# Shaping a nanobody against nuclear transport factor 2

How does a protein grip a surface where oily and polar groups sit side by side? This site on vertebrate nuclear transport factor 2 mixes aromatic and aliphatic side chains with amides, charges and backbone groups. A binder must cover the nonpolar parts without stranding polar atoms that lose their water.

The target sequence is: MGDKPIWEQIGSSFIQHYYQLFDNDRTQLGAIYIDASCLTWEGQQFQGKAAIVEKLSSLPFQKIQHSITAQDHQPTPDSCIISMVADEDPIMGFHQMFLLKNINDAWVCTNDMFRLALHNFG

The starting nanobody (VHH) is: EVQLQASGGGLVQPGGSLRLSCAASGITFSRASTSWYRQAPGKQREVVATIFSDGTTSYQDSVEGRFTISRDMAKNTVYLQMNSLKPEDTAVYFCNALDQRGTFVTYWGQGTQVTVSS

A model of the two together, with the target as the first chain:
């Protein structure tokens, strides 16, 4: 168990695996999405494992070095886990939020929202 | 306590076939994604084929149409059927499984050598 709450242990483990797969082989992200999953990427919605993995695999990044600066994890009243990730790199920062749900004794991501952390100065 | 045992490697001529097996204990393949990786001398380990817990599959472009991943739930075993083998398929092949029941943990089996040579 360690010193951290279980939802933090699961959430941080998920984040570590997610970005390892994202950086090294995005087709393997099919392990964590299901047909009911939804991704919003910069305002565009993708529904289901196949569409989500296709979108992520098509991104024009070769190998992304992720420098995660912050993580937050919360249990929900219905036993899901909200995990939020921030990369506050001033050039290529982003925010991403995942909803993790245990389905048939396996943690999967049912909701995923991604936004680049762009400066919006007028 | 999770153990993966890969077997079925060997020496085969180009154009030949082999079937690799990955038998598991301590984890049930209906609840885990299982992949075959290979590593040729001097190269990085690369994913070859995956069968996800929901039964869908993914293949590396260079093996698609030649290799087939499948699983037998009764034997708790995942297979890689390798047809039309080429010398460039020569490598040590490893199976792994991603356990998602709690924290995300990847387990690796021992490698099995595949050599394609005339």
């Amino acid at each position: 168990m360690g010193d951290k709450p279980i939802w933090e242990q699961i959430g941080s483990s998920f984040i570590q695996h997610y970005y390892q797969l994202f950086d090294n082989d995005r087709t393997q992200l099919g392990a964590i999405y299901i047909d009911a999953s939804c991704l919003t990427w910069e305002g565009q919605q993708f529904q289901g494992k196949a569409a989500i993995v296709e979108k992520l695999s098509s991104l024009p990044f070769q190998k992304i070095q992720h420098s995660i600066t912050a993580q937050d994890h919360q249990p929900t009243p219905d036993s899901c886990i909200i995990s939020m990730v921030a990369d506050e790199d001033p050039i290529m920062g982003f925010h991403q939020m995942f909803l993790l749900k245990n389905i048939n004794d396996a943690w999967v991501c049912t909701n995923d929202m991604f936004r680049l952390a762009l400066h919006n100065f007028g | 306590e999770v153990q993966l045992q890969a077997s079925g490697g060997g020496l085969v001529q180009p154009g030949g076939s082999l079937r690799l097996s990955c038998a598991a204990s301590g984890i049930t393949f209906s609840r885990a994604s299982t992949s075959w990786y290979r590593q040729a001398p001097g190269k990085q380990r690369e994913v070859v084929a995956t069968i996800f817990s929901d039964g869908t599959t993914s293949y590396q472009d260079s093996v698609e149409g030649r290799f087939t991943i499948s699983r037998d739930m009764a034997k708790n075993t995942v297979y890689l059927q390798m047809n039309s083998l080429k010398p460039e398929d020569t490598a040590v092949y490893f199976c792994n499984a991603l356990d998602q029941r709690g924290t995300f943990v990847t387990y690796w089996g021992q490698g099995t050598q595949v050599t394609v040579s005339s």

Every structure and binding outcome here comes from a computer prediction, and none is measured. Residues are numbered sequentially along each chain, without an antibody numbering scheme. Each trial mutates the running best, initially the starting nanobody, and is compared with it.

## 1. What do F52Y, Q100M and V105S do together?

Predicted binding is essentially unchanged, so the starting design stays. In CDR2, Tyr52 keeps the packing on target Gly30 and Ala31 and also reaches Lys49. In CDR3, Met100 retains a backbone-to-backbone hydrogen bond with target Trp107 but cannot reproduce glutamine's side-chain bonds to the backbone of Ala31 and Trp107. Binder position 105 makes no steady contact either way. Elsewhere, binder Val47 gains packing, while Arg31, Arg101 and Thr103 lose some contacts. Gains and losses may simply cancel.

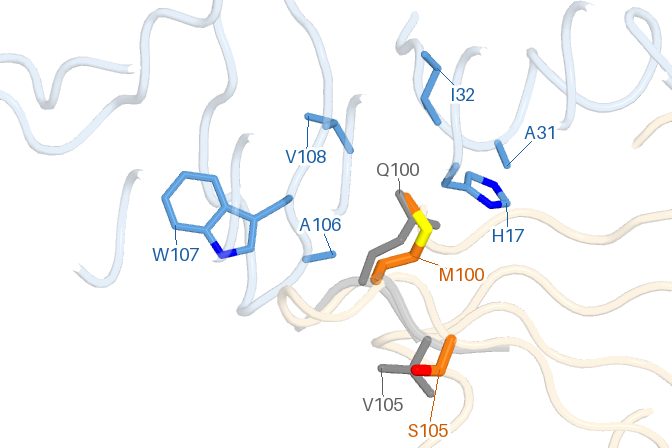
Q100M and V105S are shown near target Ala31, Ala106 and Trp107, with old side chains gray, new ones orange and target residues blue. Each close-up shows one of several predicted models, with close polar atoms joined by dashes; the text follows the consensus of the predictions, so the two can differ.

## 2. How does T50R fare in CDR2?

It is predicted to weaken binding and is dropped. Binder Thr50 packs on and hydrogen-bonds to target Gln28. Arginine keeps the packing, forms a salt bridge with target Asp25 and bonds to Thr27, but Gln28 loses its hydrogen bonds to both this position and binder Ser35. The new pairings may not repay the cost of fitting in a long, charged side chain.

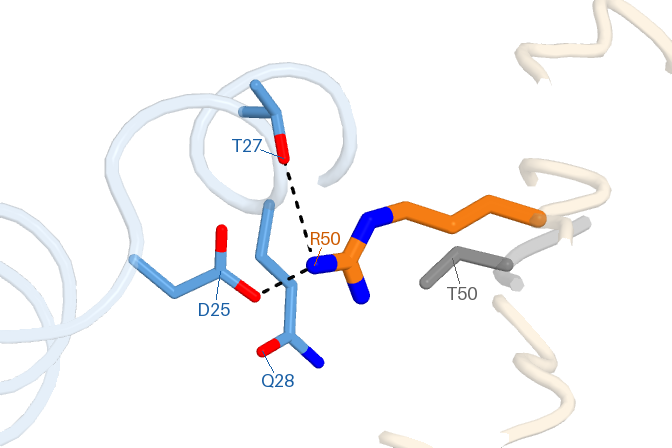
T50R is shown with target Asp25, Thr27 and Gln28.

## 3. What follows from L98M in CDR3?

Predicted binding is weaker, so leucine stays. Binder Leu98 rests against target His17, whereas methionine only grazes Ala31 and Ile32. Both side chains are hydrophobic, but leucine's branched shape apparently meets the histidine ring better than a flexible, unbranched chain does.

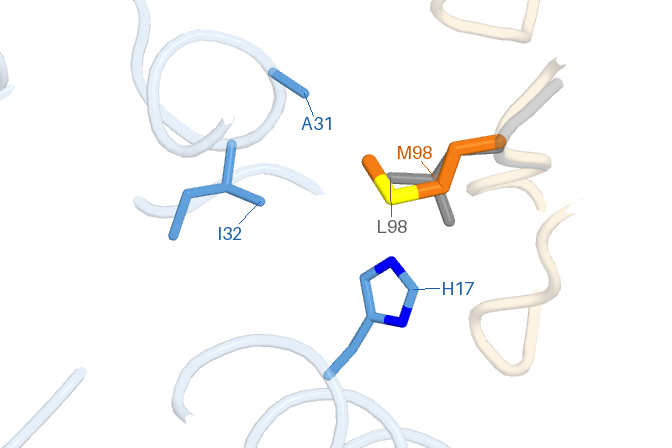
L98M is shown with target His17, Ala31 and Ile32.

## 4. What happens with F52Q?

The variant is much less likely to bind, by the model, and is set aside. Binder Phe52 lies on target Gly30 and Ala31, small residues that let a flat ring come close. With glutamine, the complex has no reliable predicted arrangement. A polar amide is plausibly a poor cover for this patch.

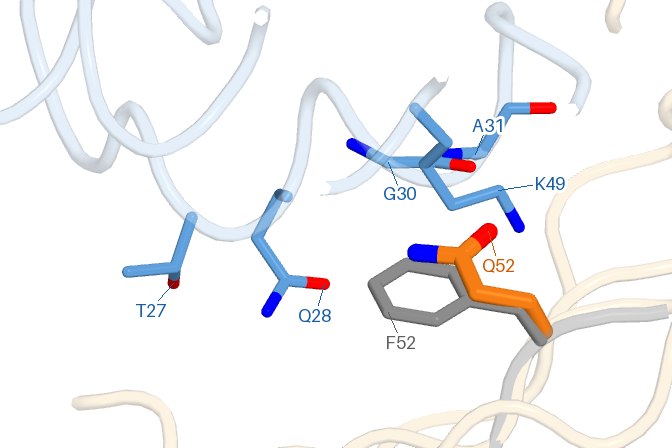
F52Q, laid onto the earlier design's pose, is shown with target Gln28, Gly30 and Ala31.

## 5. What about S33A, Q100K and R101Y at once?

They bring a large predicted loss, and none is kept. Binder Ser33, in CDR1, only brushes target Ala31. Gln100 and Arg101 do more: both hydrogen-bond to target Trp107, and they pack on Ala106 and Asp105, respectively. Replacing them could unsettle CDR3, but the variant cannot be placed confidently, and no single mutation can be blamed.

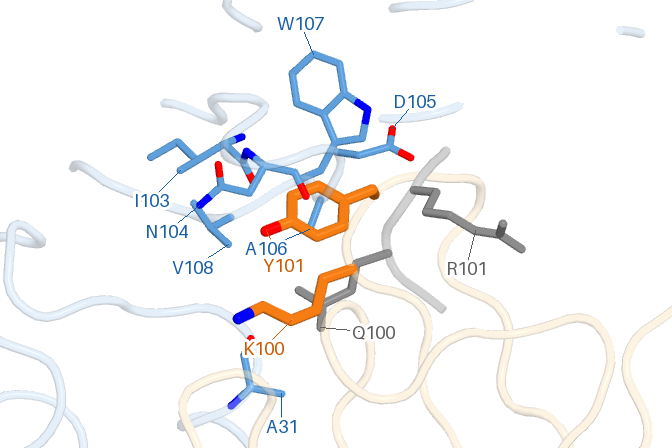
Q100K and R101Y, laid onto the earlier design's pose, are shown with target Asp105, Ala106 and Trp107.

## 6. What does F104H do in CDR3?

Predicted binding is far weaker, and the running best stands. Binder Phe104 nestles among target Ser13, Phe14, His17 and Trp107, and its backbone hydrogen-bonds to Ser13. Histidine yields no trustworthy pose. Its ring is aromatic but smaller and more polar, which probably suits these surroundings poorly.

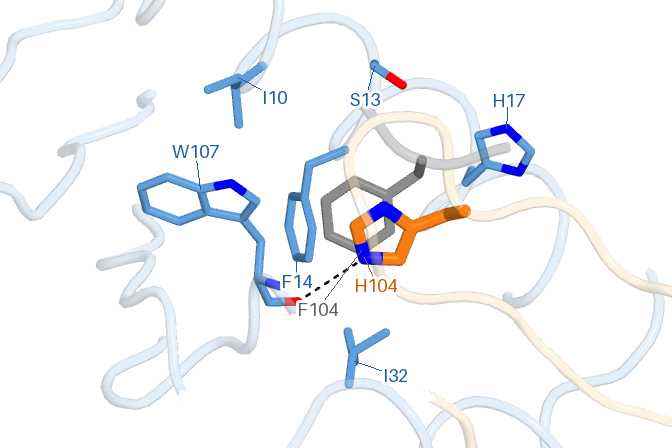
F104H is shown with target Ser13, Phe14, His17 and Trp107.

## 7. And F104P at the same position?

This mutation is predicted to weaken binding sharply and is discarded. The model cannot settle on a complex. Proline removes the aromatic ring, restricts the loop's shape and has no backbone NH to donate. Any of these could disrupt the fit against target Ser13 and its aromatic neighbors.

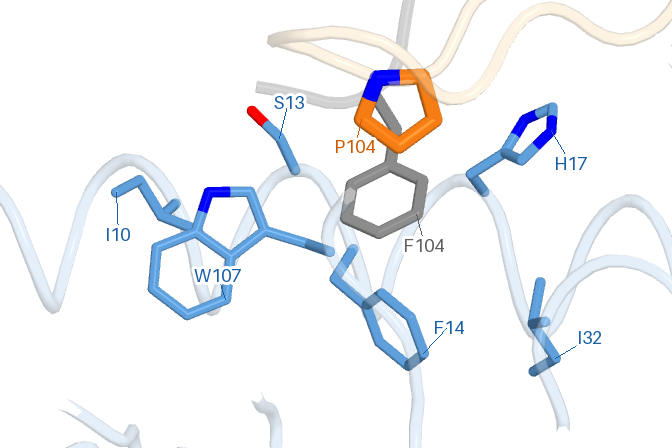
F104P is shown with target Ser13, Phe14, His17 and Trp107.

## 8. Where does S33Y lead?

It leads to a large predicted loss, so serine remains. The faint contact between binder Ser33 and target Ala31 might suggest space to fill, yet tyrosine leaves the binder without a dependable placement. A lightly touching residue may still have little room around it.

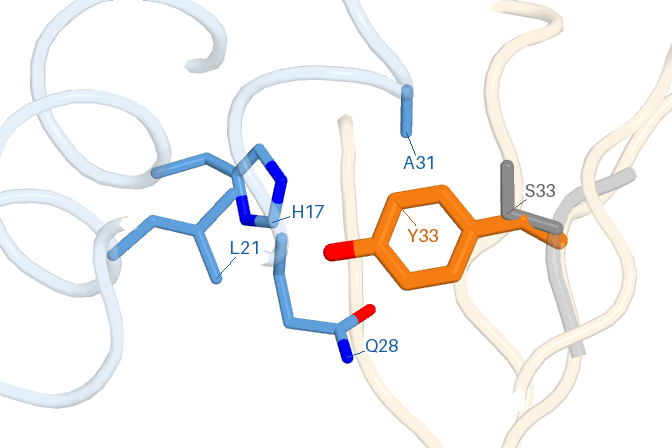
S33Y is shown with target His17, Leu21, Gln28 and Ala31.

## 9. How does S33L compare with the running best?

By the model, it is far less likely to bind, and it is not carried forward. Leucine is smaller than tyrosine and wholly nonpolar, but again no convincing complex emerges. Crowding near target Ala31 could explain both results, as could losing the serine hydroxyl.

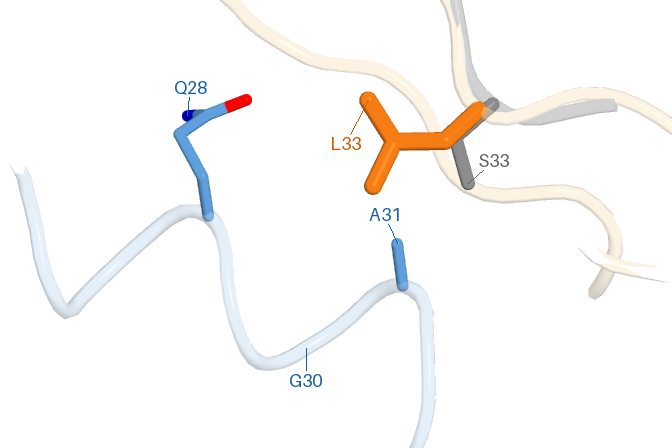
S33L, laid onto the earlier design's pose, is shown with target Gln28, Gly30 and Ala31.

## 10. What does T50A change?

Predicted binding is stronger, and this variant becomes the running best. Alanine gives up threonine's hydrogen bond and makes only slight contact with target Gln28. However, binder Tyr37 now hydrogen-bonds to target Asp25, and framework Val47 packs on Gln28. Taken with T50R, this suggests that less bulk here lets neighboring residues settle against the target.

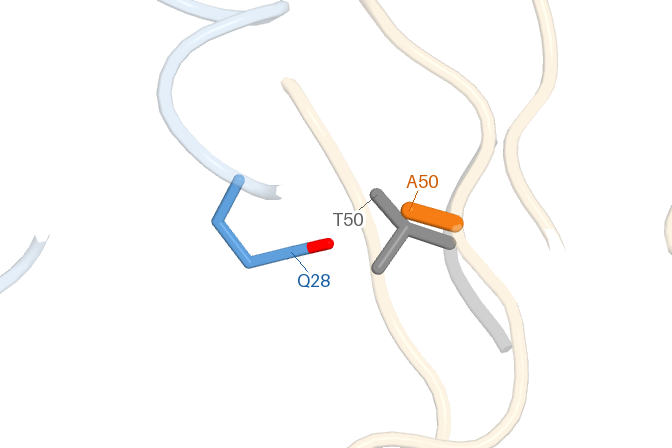
T50A is shown with target Gln28.

## 11. What is the effect of S58Y in CDR2?

Predicted binding holds about level, so the running best keeps serine. Binder Ser58 hardly reaches target Thr27, while tyrosine packs against it. The ring is tolerated, but this extra contact alone brings no clear predicted benefit.

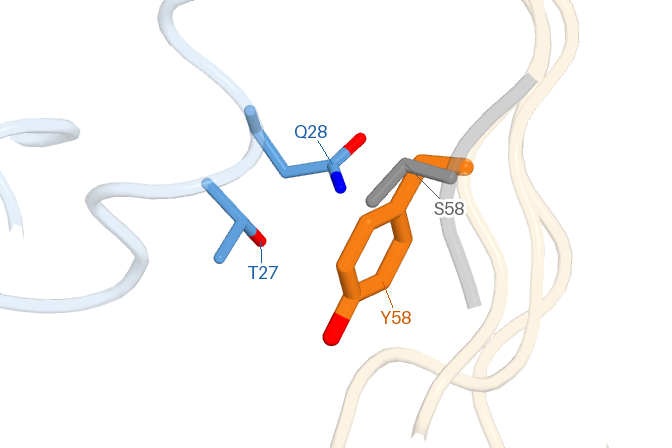
S58Y is shown with target Thr27 and Gln28.

## 12. What does S33W do with Ala50 in place?

It is predicted to weaken binding greatly and is dropped. Serine's light touch on target Ala31 gives way to a complex the model cannot confidently assemble. Tyrosine, leucine and tryptophan differ in chemistry, but all outsize serine, making lack of space a reasonable inference.

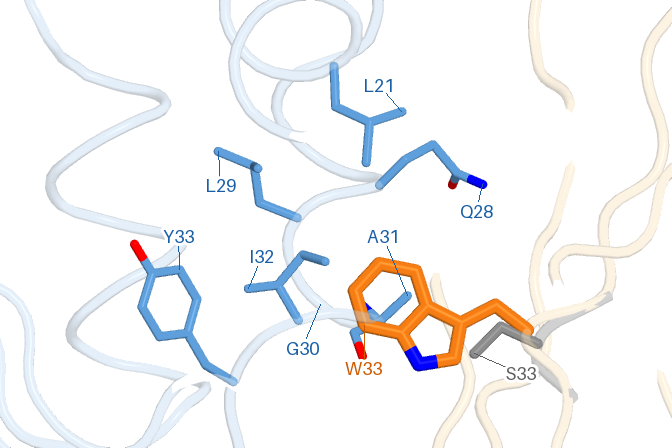
S33W, laid onto the earlier design's pose, is shown with target Gln28, Ala31 and Ile32.

## 13. How do R31K, F52L and D54E fare together?

The predicted loss is large, and the running best is unchanged. Beforehand, binder Arg31 in CDR1 skims target Asn104 and Asp105, Phe52 covers Gln28, Gly30 and Ala31, and Asp54 forms a salt bridge with Lys49. Afterward, no pose is reliable. Each mutation preserves charge or hydrophobicity while altering shape or reach, so geometry may be the trouble, though the contributions cannot be separated.

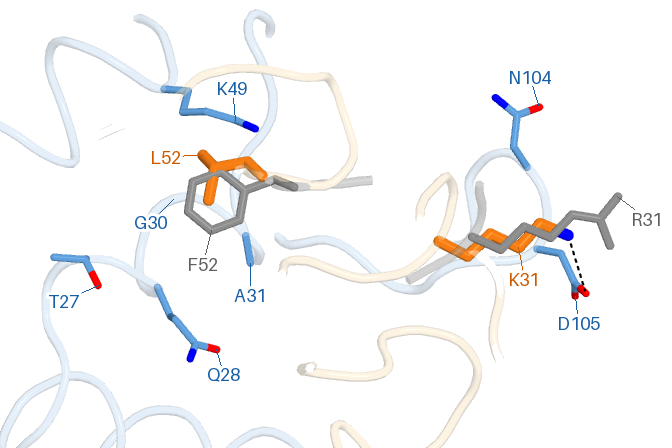
F52L and R31K are shown with target Gly30, Ala31, Asn104 and Asp105.

## 14. What comes of F104L?

Predicted binding is much weaker, so phenylalanine stays. Leucine is hydrophobic, yet the binder's position becomes uncertain. Together with histidine and proline, this suggests that the space beside target Phe14, His17 and Trp107 calls for a broad, flat, six-membered ring.

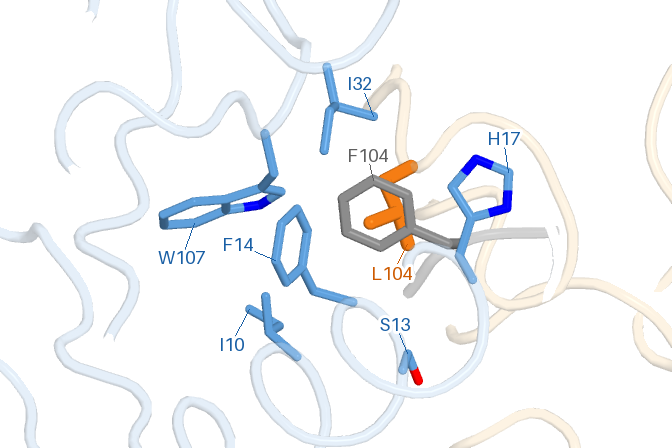
F104L is shown with target Phe14, His17 and Trp107.

## 15. What do F52Y, S58Y and F104Y do in combination?

They are predicted to strengthen binding, and all three enter the running best. Binder Tyr52 still covers target Gly30 and Ala31 and adds hydrogen bonds to Gln28 and the Thr27 backbone. Binder Tyr58 packs on Thr27.

Binder Tyr104 keeps the backbone bond to target Ser13 and the packing on Phe14, His17 and Trp107, while trading packing on Ser13 for Ile32. It also hydrogen-bonds to the Trp107 backbone, as the side chain of binder Gln100 loses its own bond there. Tyrosine can thus preserve a ring's packing while adding a polar partner. Crediting F104Y is tempting, since the other mutations appear in earlier neutral trials, but no variant isolates it.

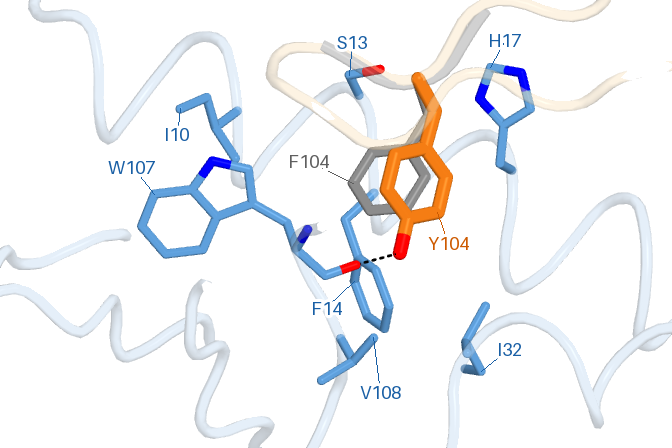
F104Y is shown with target Phe14, His17, Ile32 and Trp107.

## 16. What happens with R31S in CDR1?

The variant is more likely to bind, by the model, and becomes the running best. In the preceding design, binder Arg31 packs on target Asp105 and forms a salt bridge with it. Serine keeps the packing and hydrogen-bonds to the Asp105 backbone instead. A short side chain has less freedom to lose on binding, which may outweigh a charge pair that is not consistent across the earlier models.

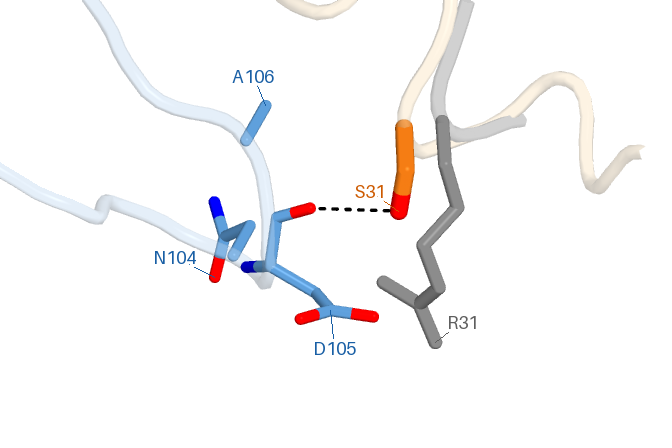
R31S is shown with target Asn104, Asp105 and Ala106.

## 17. What does Y52D do?

It causes a large predicted loss, so tyrosine is retained. Binder Asp52 gains a salt bridge with target Lys49 and still touches Ala31, but the packing on Gly30 disappears. Binder Ser31 also stops packing on target Asp105. As with glutamine, a polar group seems unable to replace the ring, particularly since binder Asp54 already offers Lys49 a partner.

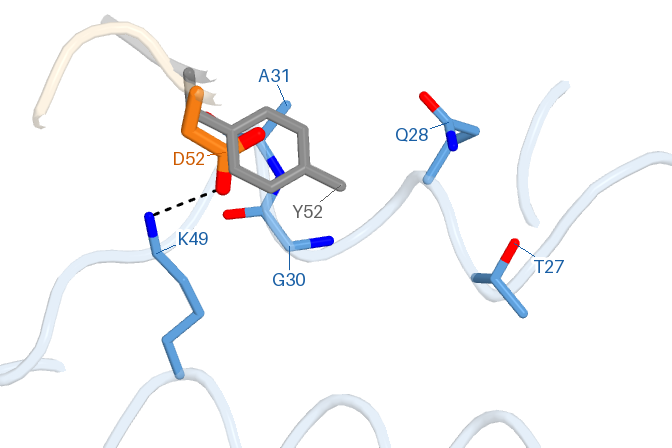
Y52D is shown with target Gly30, Ala31 and Lys49.

## What does this target want?

The best design overall comes from trial 16 and carries R31S, T50A, F52Y, S58Y and F104Y. Its predicted binding is far stronger than that of the start, and its interface is modelled with confidence.

Its sequence is: EVQLQASGGGLVQPGGSLRLSCAASGITFSSASTSWYRQAPGKQREVVAAIYSDGTTYYQDSVEGRFTISRDMAKNTVYLQMNSLKPEDTAVYFCNALDQRGTYVTYWGQGTQVTVSS

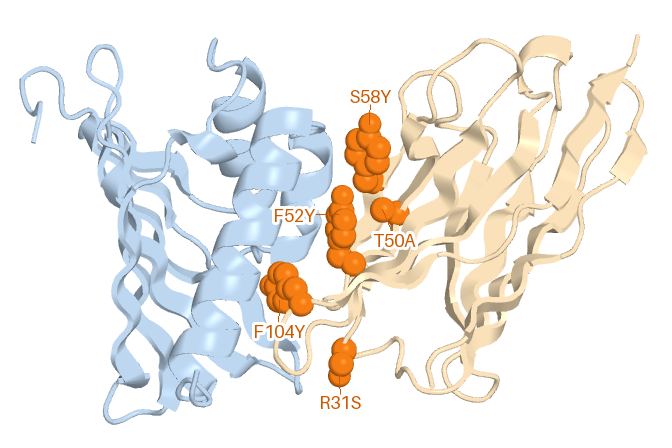
The whole final complex shows the target in pale blue, the binder in pale orange and the side chains that differ from the start as orange spheres.

The predictions favor six-membered aromatic rings at two binder positions: 104, among target Phe14, His17, Ile32 and Trp107, and 52, over target Gly30 and Ala31. Tyrosine fills both, although the hydrogen bonds of Tyr52 do not persist in the final model.

Around these rings, branched Leu98 is favored against target His17. Binder Gln100 and Arg101 hydrogen-bond through their backbones to target Trp107, Thr103 packs on the helix bearing Gln9, Ile10 and Ser13, and Asp54 and Thr56 supply a charge and a hydroxyl for Lys49. These residues are not tested individually, and Tyr58, on target Thr27, looks optional.

Small side chains are favored at binder positions 31, 33 and 50: serine, serine and alanine. The predictions argue against bulk at 33, arginine at 50, methionine at 98, glutamine or aspartate at 52, and histidine, proline or leucine at 104. Above all, they favor close fit, and neither new salt bridge, at 50 or 52, makes up for what its mutation gives away.